The target is a large polyvalent protein associated domain-containing protein, and the sequence used here may be just one domain of it. The binding site combines a stretch of beta strands, carrying a tyrosine and several positively charged residues, with neighboring loops and the target's N-terminus.

The target sequence: MITNADLTIFNKRRIEKATGRPVYFRTWIKGVSFYTDQKVRVTEDAGVISKDIYKVRIPEDADTEGKPYVDAEKYKSMTDEEAAGCWTIDNDDLFGKGLLPEFEKEADFLRRQYTGKVVSFSDNQRGGLPHFRIGGV

The starting design, a 65-residue helical minibinder: QLSESEENFMMDKYEEVLEELPEPATERQLRRAMRKYLRRSRKGRRFAYRQIREYLAYFRRKAAQ

Modelled complex:
Amino acid sequence: MITNADLTIFNKRRIEKATGRPVYFRTWIKGVSFYTDQKVRVTEDAGVISKDIYKVRIPEDADTEGKPYVDAEKYKSMTDEEAAGCWTIDNDDLFGKGLLPEFEKEADFLRRQYTGKVVSFSDNQRGGLPHFRIGGV
Amino acid sequence: QLSESEENFMMDKYEEVLEELPEPATERQLRRAMRKYLRRSRKGRRFAYRQIREYLAYFRRKAAQ
């Protein structure tokens, strides 16, 4: 599969009661296909919002820091110790182009170019080139 | 170089083509199935051949494992 970038994924673990902030575990993934699919103006009750839509393809053989993929349901059932050695894809997980550092505030992360929140995903085993496909905004 | 939107389009069409082919497909089968996209432009043709090369390399690596 043709790749053009690296990826960082932040898997949502929980929301801390004391701070109201989400907790994420980061994984760097080397060798992905990362494209801006289109720019979209969102006209909702809150007015016009300009958003980039991203399409990301993660090959099965991508370098994931040696962490196995586990499905999102399994990941949620894990302890933090177990989950730290794995990665997943689920809606509301965050992603960004490149090998990105940790962030303090979700809103600051999402203001960066080429970052988004997972809104769809699939495990595409067909076509002789297995990969995960992520749609995000 | 193709634009980002043209590359994304080619990636989408490549995936659609592969869904209808055996695993592994031969180079001839891939070229035949991608014929429409091989005729688009010189840049598009180069990108499509690169996709075919990456596909064949993947299965060579899998066979060596």

Every structure and binding outcome here comes from a computer prediction, not a measurement.

At the start, the binder's helix 1 lies against the strands, meeting target Tyr35 and the basic cluster of Lys55, Arg57 and Arg133. Helix 3 covers target Met1 and Ile2 and the loop around Gly128. Each variant is made from, and compared with, the best design so far, called the parent sequence.

## Gln51Met

What does Gln51Met do in helix 3? It ranks lower than the parent sequence. The binder's glutamine rests against target Ile2, which might seem a natural partner for a greasy methionine. However, the variant has no reliable predicted pose, so its contacts cannot explain the drop.

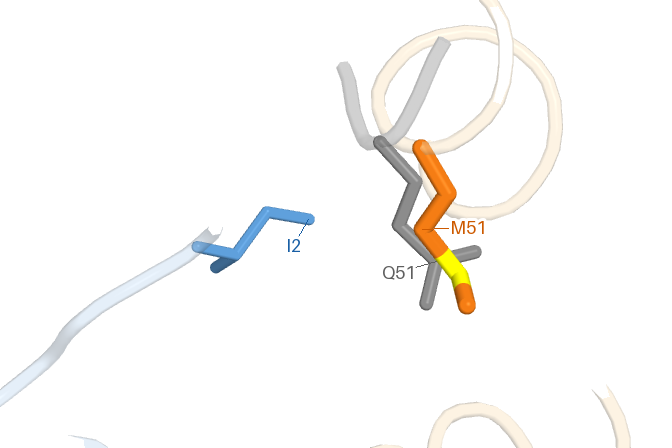
Gln51Met beside target Ile2, with the old side chain in gray, the new one in orange and the target in blue. Dashes in these pictures mark polar contacts in a single prediction; some don't hold up in repeat predictions, and the text doesn't count them.

## Glu54Lys

How does a charge reversal in helix 3, Glu54Lys, fare? Predicted binding is weaker. The original glutamate sits against target Met1, while the lysine variant cannot be placed with confidence. Added positive charge may be unwelcome at an already basic site.

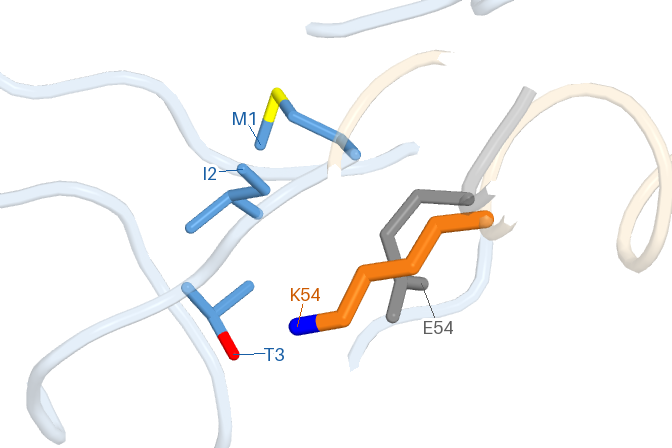
Glu54Lys laid onto the earlier design's pose, with target Met1, Ile2 and Thr3.

## Glu54Phe

What about an aromatic ring there, with Glu54Phe? This also ranks lower, and its pose is uncertain. Since phenylalanine is neutral, added positive charge cannot explain both results. The common thread may be the loss of glutamate beside target Met1.

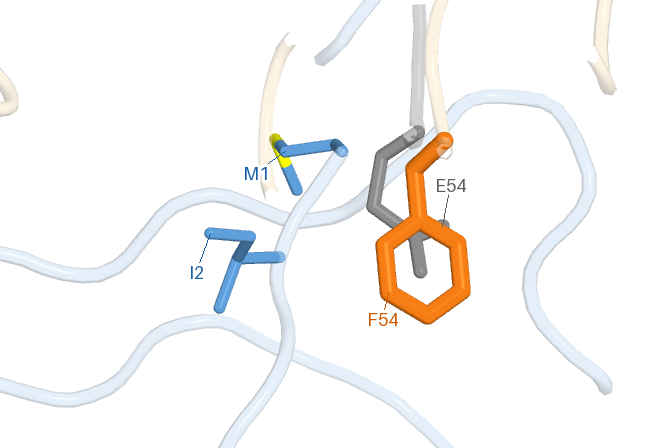
Glu54Phe overlaid on the earlier pose, near target Met1 and Ile2.

## Arg61Tyr

How does the end of helix 3 respond to Arg61Tyr? The variant ranks lower. Binder Arg61 forms a salt bridge with target Asp61, a pairing that uncharged tyrosine cannot reproduce. That loss is a plausible cause, though there is no dependable new pose to inspect.

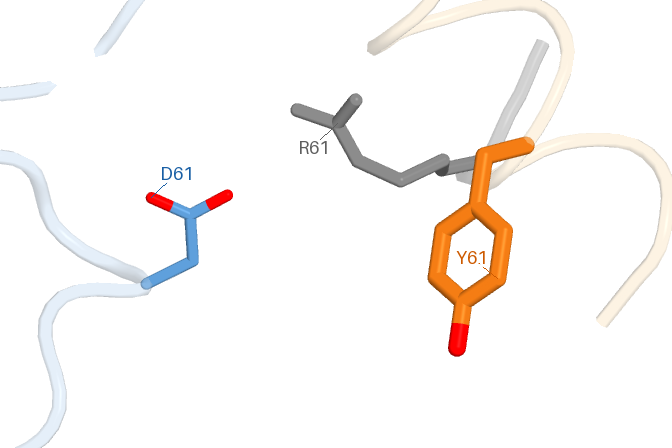
Arg61Tyr placed on the earlier pose, next to target Asp61.

## Glu4Met

Near the start of helix 1, what follows from Glu4Met? Modelled binding weakens. The glutamate lies against target Tyr35 and Thr36 and hydrogen bonds to the threonine, including its backbone. Methionine instead contacts target Ile2 and Asn4. New hydrogen bonds, from binder Asn8 to target Ser33 and binder Asp12 to target Tyr35, suggest that the helix shifts once its polar anchor is gone.

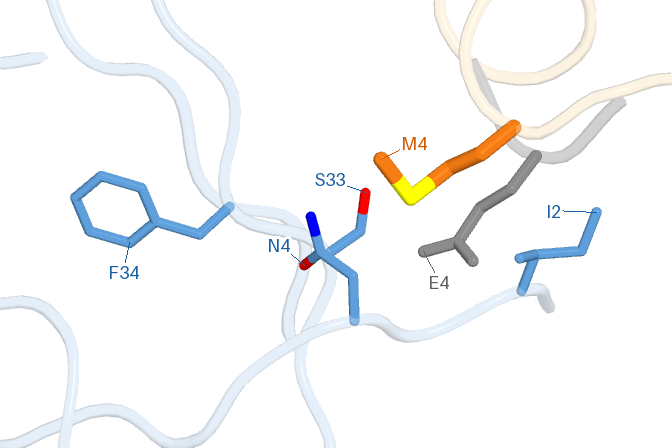
Glu4Met with the old binder laid onto the new pose, showing target Ile2, Asn4, Ser33 and Phe34.

## Glu4Pro

Does Glu4Pro suit this early turn of the helix? No, it ranks lower, without a trustworthy pose. Proline is often tolerated where a helix begins, but its ring cannot replace the glutamate's hydrogen bonds to target Thr36.

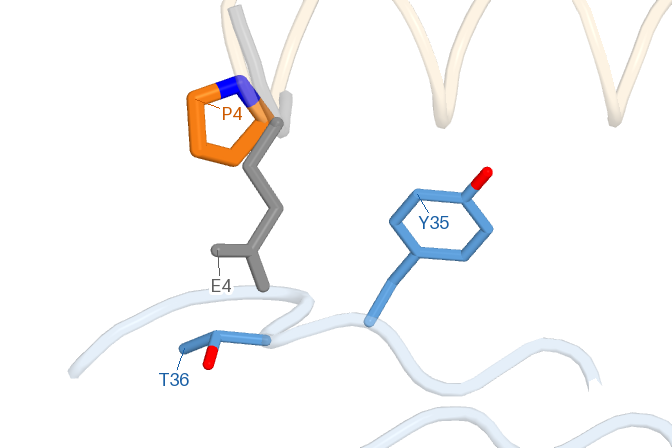
Glu4Pro superimposed on the earlier pose, with target Tyr35 and Thr36.

## Arg61Lys

What happens with Arg61Lys, which keeps the positive charge in helix 3? Predicted binding is weaker. The lysine makes no lasting contact with the target, so the salt bridge to target Asp61 disappears. Together with the tyrosine result, this suggests that arginine's reach and forked tip matter as well as its charge.

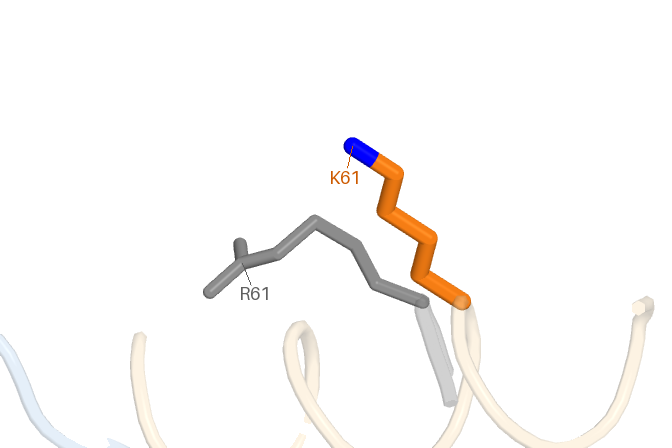
Arg61Lys with the old binder laid onto the new pose and no target residue near enough to draw.

## Gln51Phe

Is Gln51Phe a good match for the middle of helix 3? It ranks far lower. The glutamine's contact with target Ile2 gives way to an uncertain pose. Both methionine and phenylalanine remove a polar amide, and the rigid ring may also be harder to accommodate.

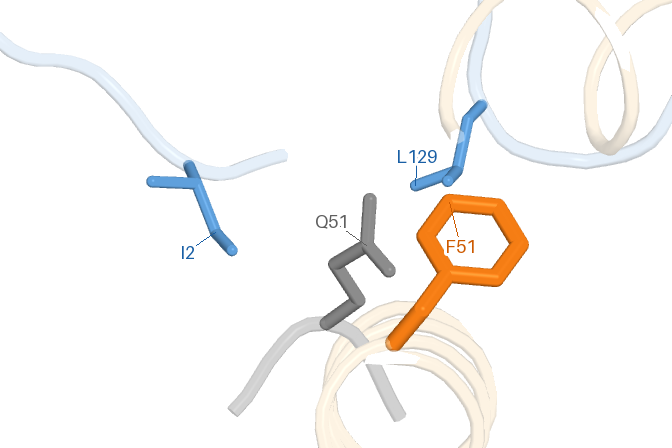
Gln51Phe with target Ile2 and Leu129.

## Glu15Leu and Gln51Ile

What comes of pairing Glu15Leu in helix 1 with Gln51Ile in helix 3? Computed binding is much weaker. Binder Glu15 forms salt bridges with target Arg57 and Arg133 and a hydrogen bond to His131, none of which leucine can make. That looks costly, but the glutamine beside target Ile2 changes too, and the pose is unreliable, so neither mutation can take the blame alone.

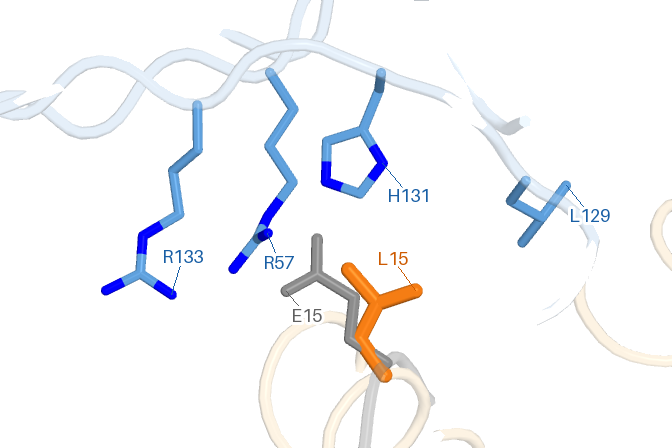
Glu15Leu among target Arg57, Leu129, His131 and Arg133.

## Tyr58Glu

How does trading a ring for an acid in helix 3, Tyr58Glu, turn out? It ranks lower, leaving the starting design as the parent sequence. The tyrosine leans on target Leu129 and Pro130. Glutamate is probably a poor cover for these nonpolar residues, although its placement is unresolved.

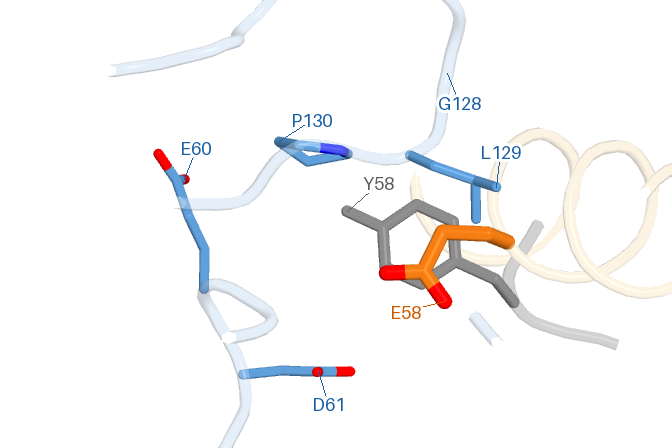
Tyr58Glu with target Glu60, Asp61, Gly128, Leu129 and Pro130.

## Glu23Val

In the loop after helix 1, what does Glu23Val change? The variant ranks higher and becomes the parent sequence. Valine gives up the glutamate's hydrogen bond to the backbone of target Gly128 but stays against that residue. Meanwhile, binder Tyr14 gains contact with target Leu129, and binder Leu18 with target Gly128. A compact nonpolar side chain may let this whole region settle more closely around the target loop.

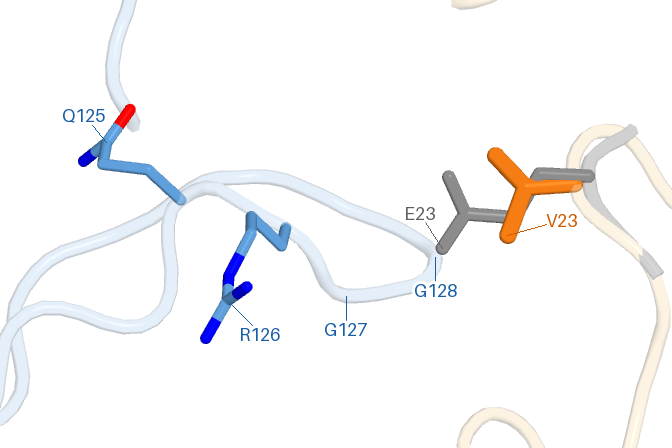
Glu23Val alongside target Gln125, Arg126, Gly127 and Gly128.

## Glu19Leu

Does Glu19Leu, late in helix 1, make a difference? The ranking is essentially unchanged, and the variant is not kept. The glutamate has no consistent partner on the target, and leucine only grazes target Arg126 and Gly127, so little seems lost or gained.

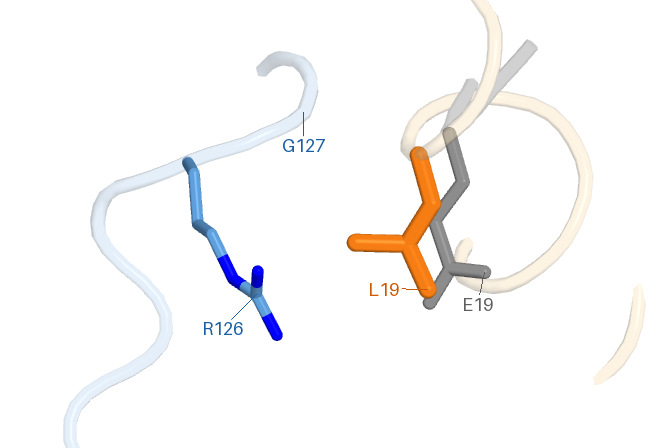
Glu19Leu near target Arg126 and Gly127.

## Glu4Ala

What if Glu4Ala trims a side chain at the start of helix 1? Predicted binding becomes far weaker, with no clear pose. Alanine favors helices but, like methionine and proline, cannot supply the glutamate's hydrogen bonds to target Thr36. All three results point to that polar attachment.

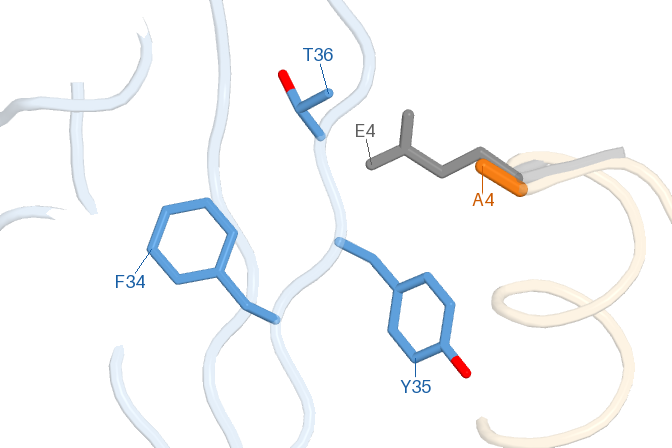
Glu4Ala with target Phe34, Tyr35 and Thr36.

## Phe59Gln

How does a polar swap in helix 3, Phe59Gln, compare? It ranks higher and joins Val23 in the parent sequence. The phenylalanine only brushes target Gly128 and Leu129, whereas glutamine hydrogen bonds to the Gly128 backbone. Glycine leaves its backbone accessible, which probably suits an amide partner. Elsewhere, binder Leu18 moves from target Gly128 to Gly127, and binder Glu54 loses contact with target Ile2.

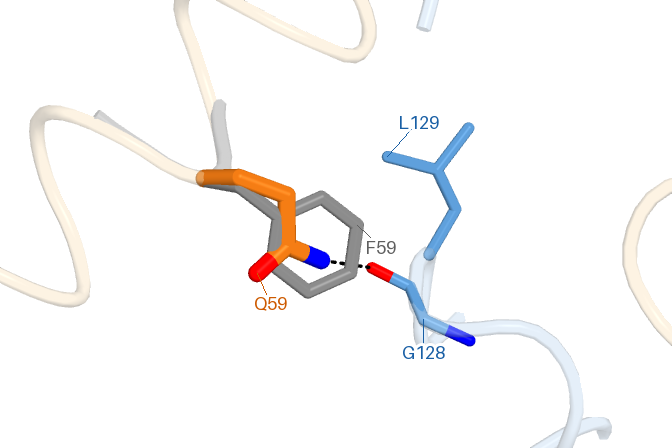
Phe59Gln beside target Gly128 and Leu129.

## Asn8Glu and Glu19Leu

What do Asn8Glu and Glu19Leu do together in helix 1? Predicted binding is stronger, and both mutations are carried forward. Binder Asn8 hydrogen bonds to target Asp37 and Arg57. Its replacement keeps the contact with target Tyr35 and forms salt bridges with Lys55, Arg57 and Arg133, while binder Leu19 now rests on target Arg126.

Matching an acid to the basic cluster is the likelier source of the gain, since Glu19Leu alone changes little in an earlier parent sequence. Still, Asn8Glu is not tested alone, and both may contribute.

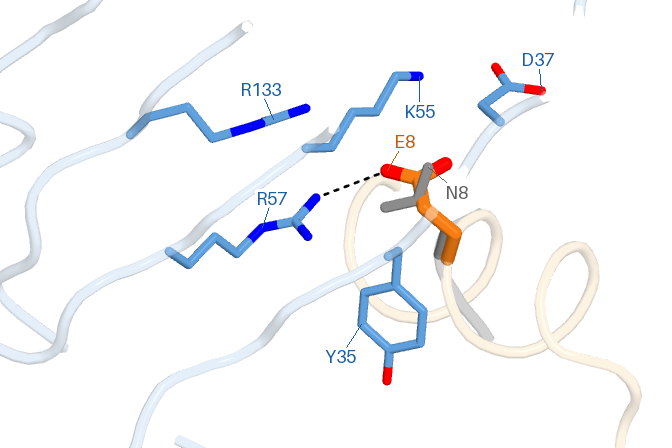
Asn8Glu among target Tyr35, Asp37, Lys55, Arg57 and Arg133.

## Tyr55Arg

Back in helix 3, where does Tyr55Arg land? It ranks far lower than the parent sequence. Arginine touches target Gly128 and Leu129, as the tyrosine does, but binder Gln59 loses its backbone hydrogen bond and binder Leu18 leaves target Gly127. A new salt bridge from binder Lys62 to target Glu60 evidently does not compensate. The aromatic ring may help hold its neighbors in place around the loop.

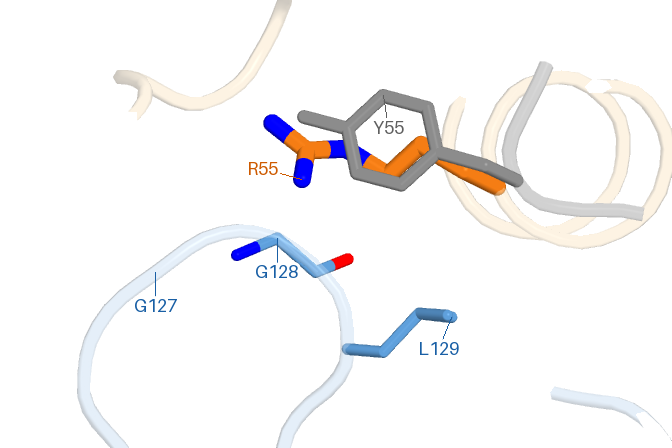
Tyr55Arg with target Gly127, Gly128 and Leu129.

## Glu7Leu and Asp12Tyr

What is the effect of replacing two helix 1 acids through Glu7Leu and Asp12Tyr? Binding is predicted to be weaker. Binder Leu7 still touches target Tyr35 but loses the hydrogen bond to it. Binder Tyr12 lies against target Arg133, replacing salt bridges to both Arg57 and Arg133. These polar losses seem to outweigh gains elsewhere, including a hydrogen bond from binder Gln51 to the backbone of target Ile2, though the two mutations' effects cannot be separated.

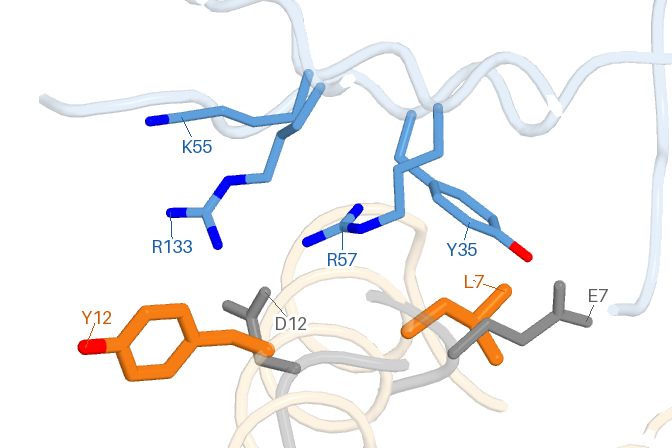
Asp12Tyr and Glu7Leu with target Tyr35, Lys55, Arg57 and Arg133.

## Glu8Phe

How does a ring in helix 1 perform, with Glu8Phe? The variant ranks much lower. Phenylalanine contacts target Tyr35, Lys55 and Arg57 but cannot form the glutamate's salt bridges. Binder Glu4, Met11 and Phe47 also lose their packing against target Thr36, Tyr35 and Ile2, respectively. This spot appears to need charge more than bulk.

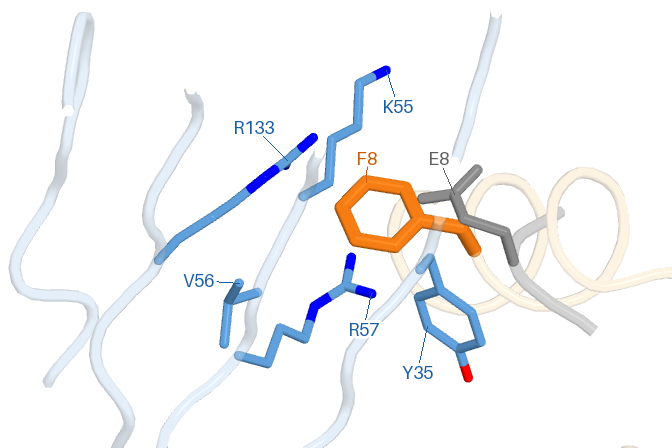
Glu8Phe among target Tyr35, Lys55, Val56, Arg57 and Arg133.

## The best design

The best design carries Asn8Glu, Glu19Leu, Glu23Val and Phe59Gln. It ranks far higher than the start, and its interface is predicted with confidence.

Its sequence: QLSESEEEFMMDKYEEVLLELPVPATERQLRRAMRKYLRRSRKGRRFAYRQIREYLAYQRRKAAQ

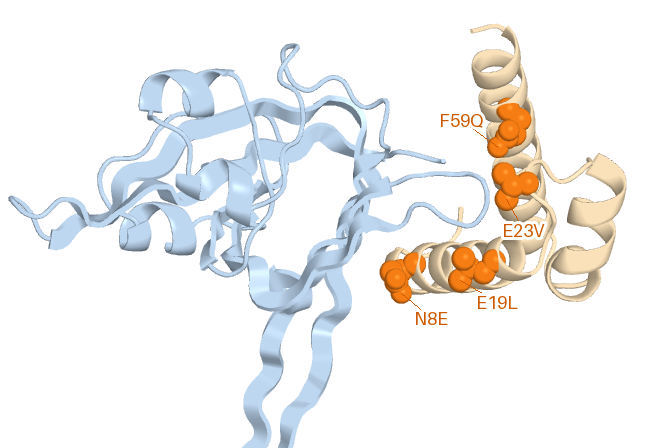
The whole final complex, with the target in pale blue, the binder in pale orange and the side chains that differ from the start as orange spheres.

## What this target wants

Along the strands, the predictions favor an acidic face on helix 1. Binder Glu8, Asp12 and Glu15 pair with the target's basic cluster, while binder Glu4 and Glu7 hydrogen bond to target Thr36 and Tyr35, respectively.

Around the target loop from Arg126 to Pro130, they favor nonpolar packing with a well-placed amide. The binder supplies a compact Val23, aromatic Tyr55 and Tyr58, and Gln59 for the Gly128 backbone, with Tyr14, Leu18 and Leu19 alongside. Elsewhere on helix 3, binder Gln51 and Glu54 are preferred beside the target's N-terminus, and Arg61 opposite target Asp61.

The changes to avoid, by these predictions, are swapping those acids or Gln51 for hydrophobic residues, putting charges in place of the helix 3 tyrosines at 55 and 58, and assuming lysine can stand in for Arg61.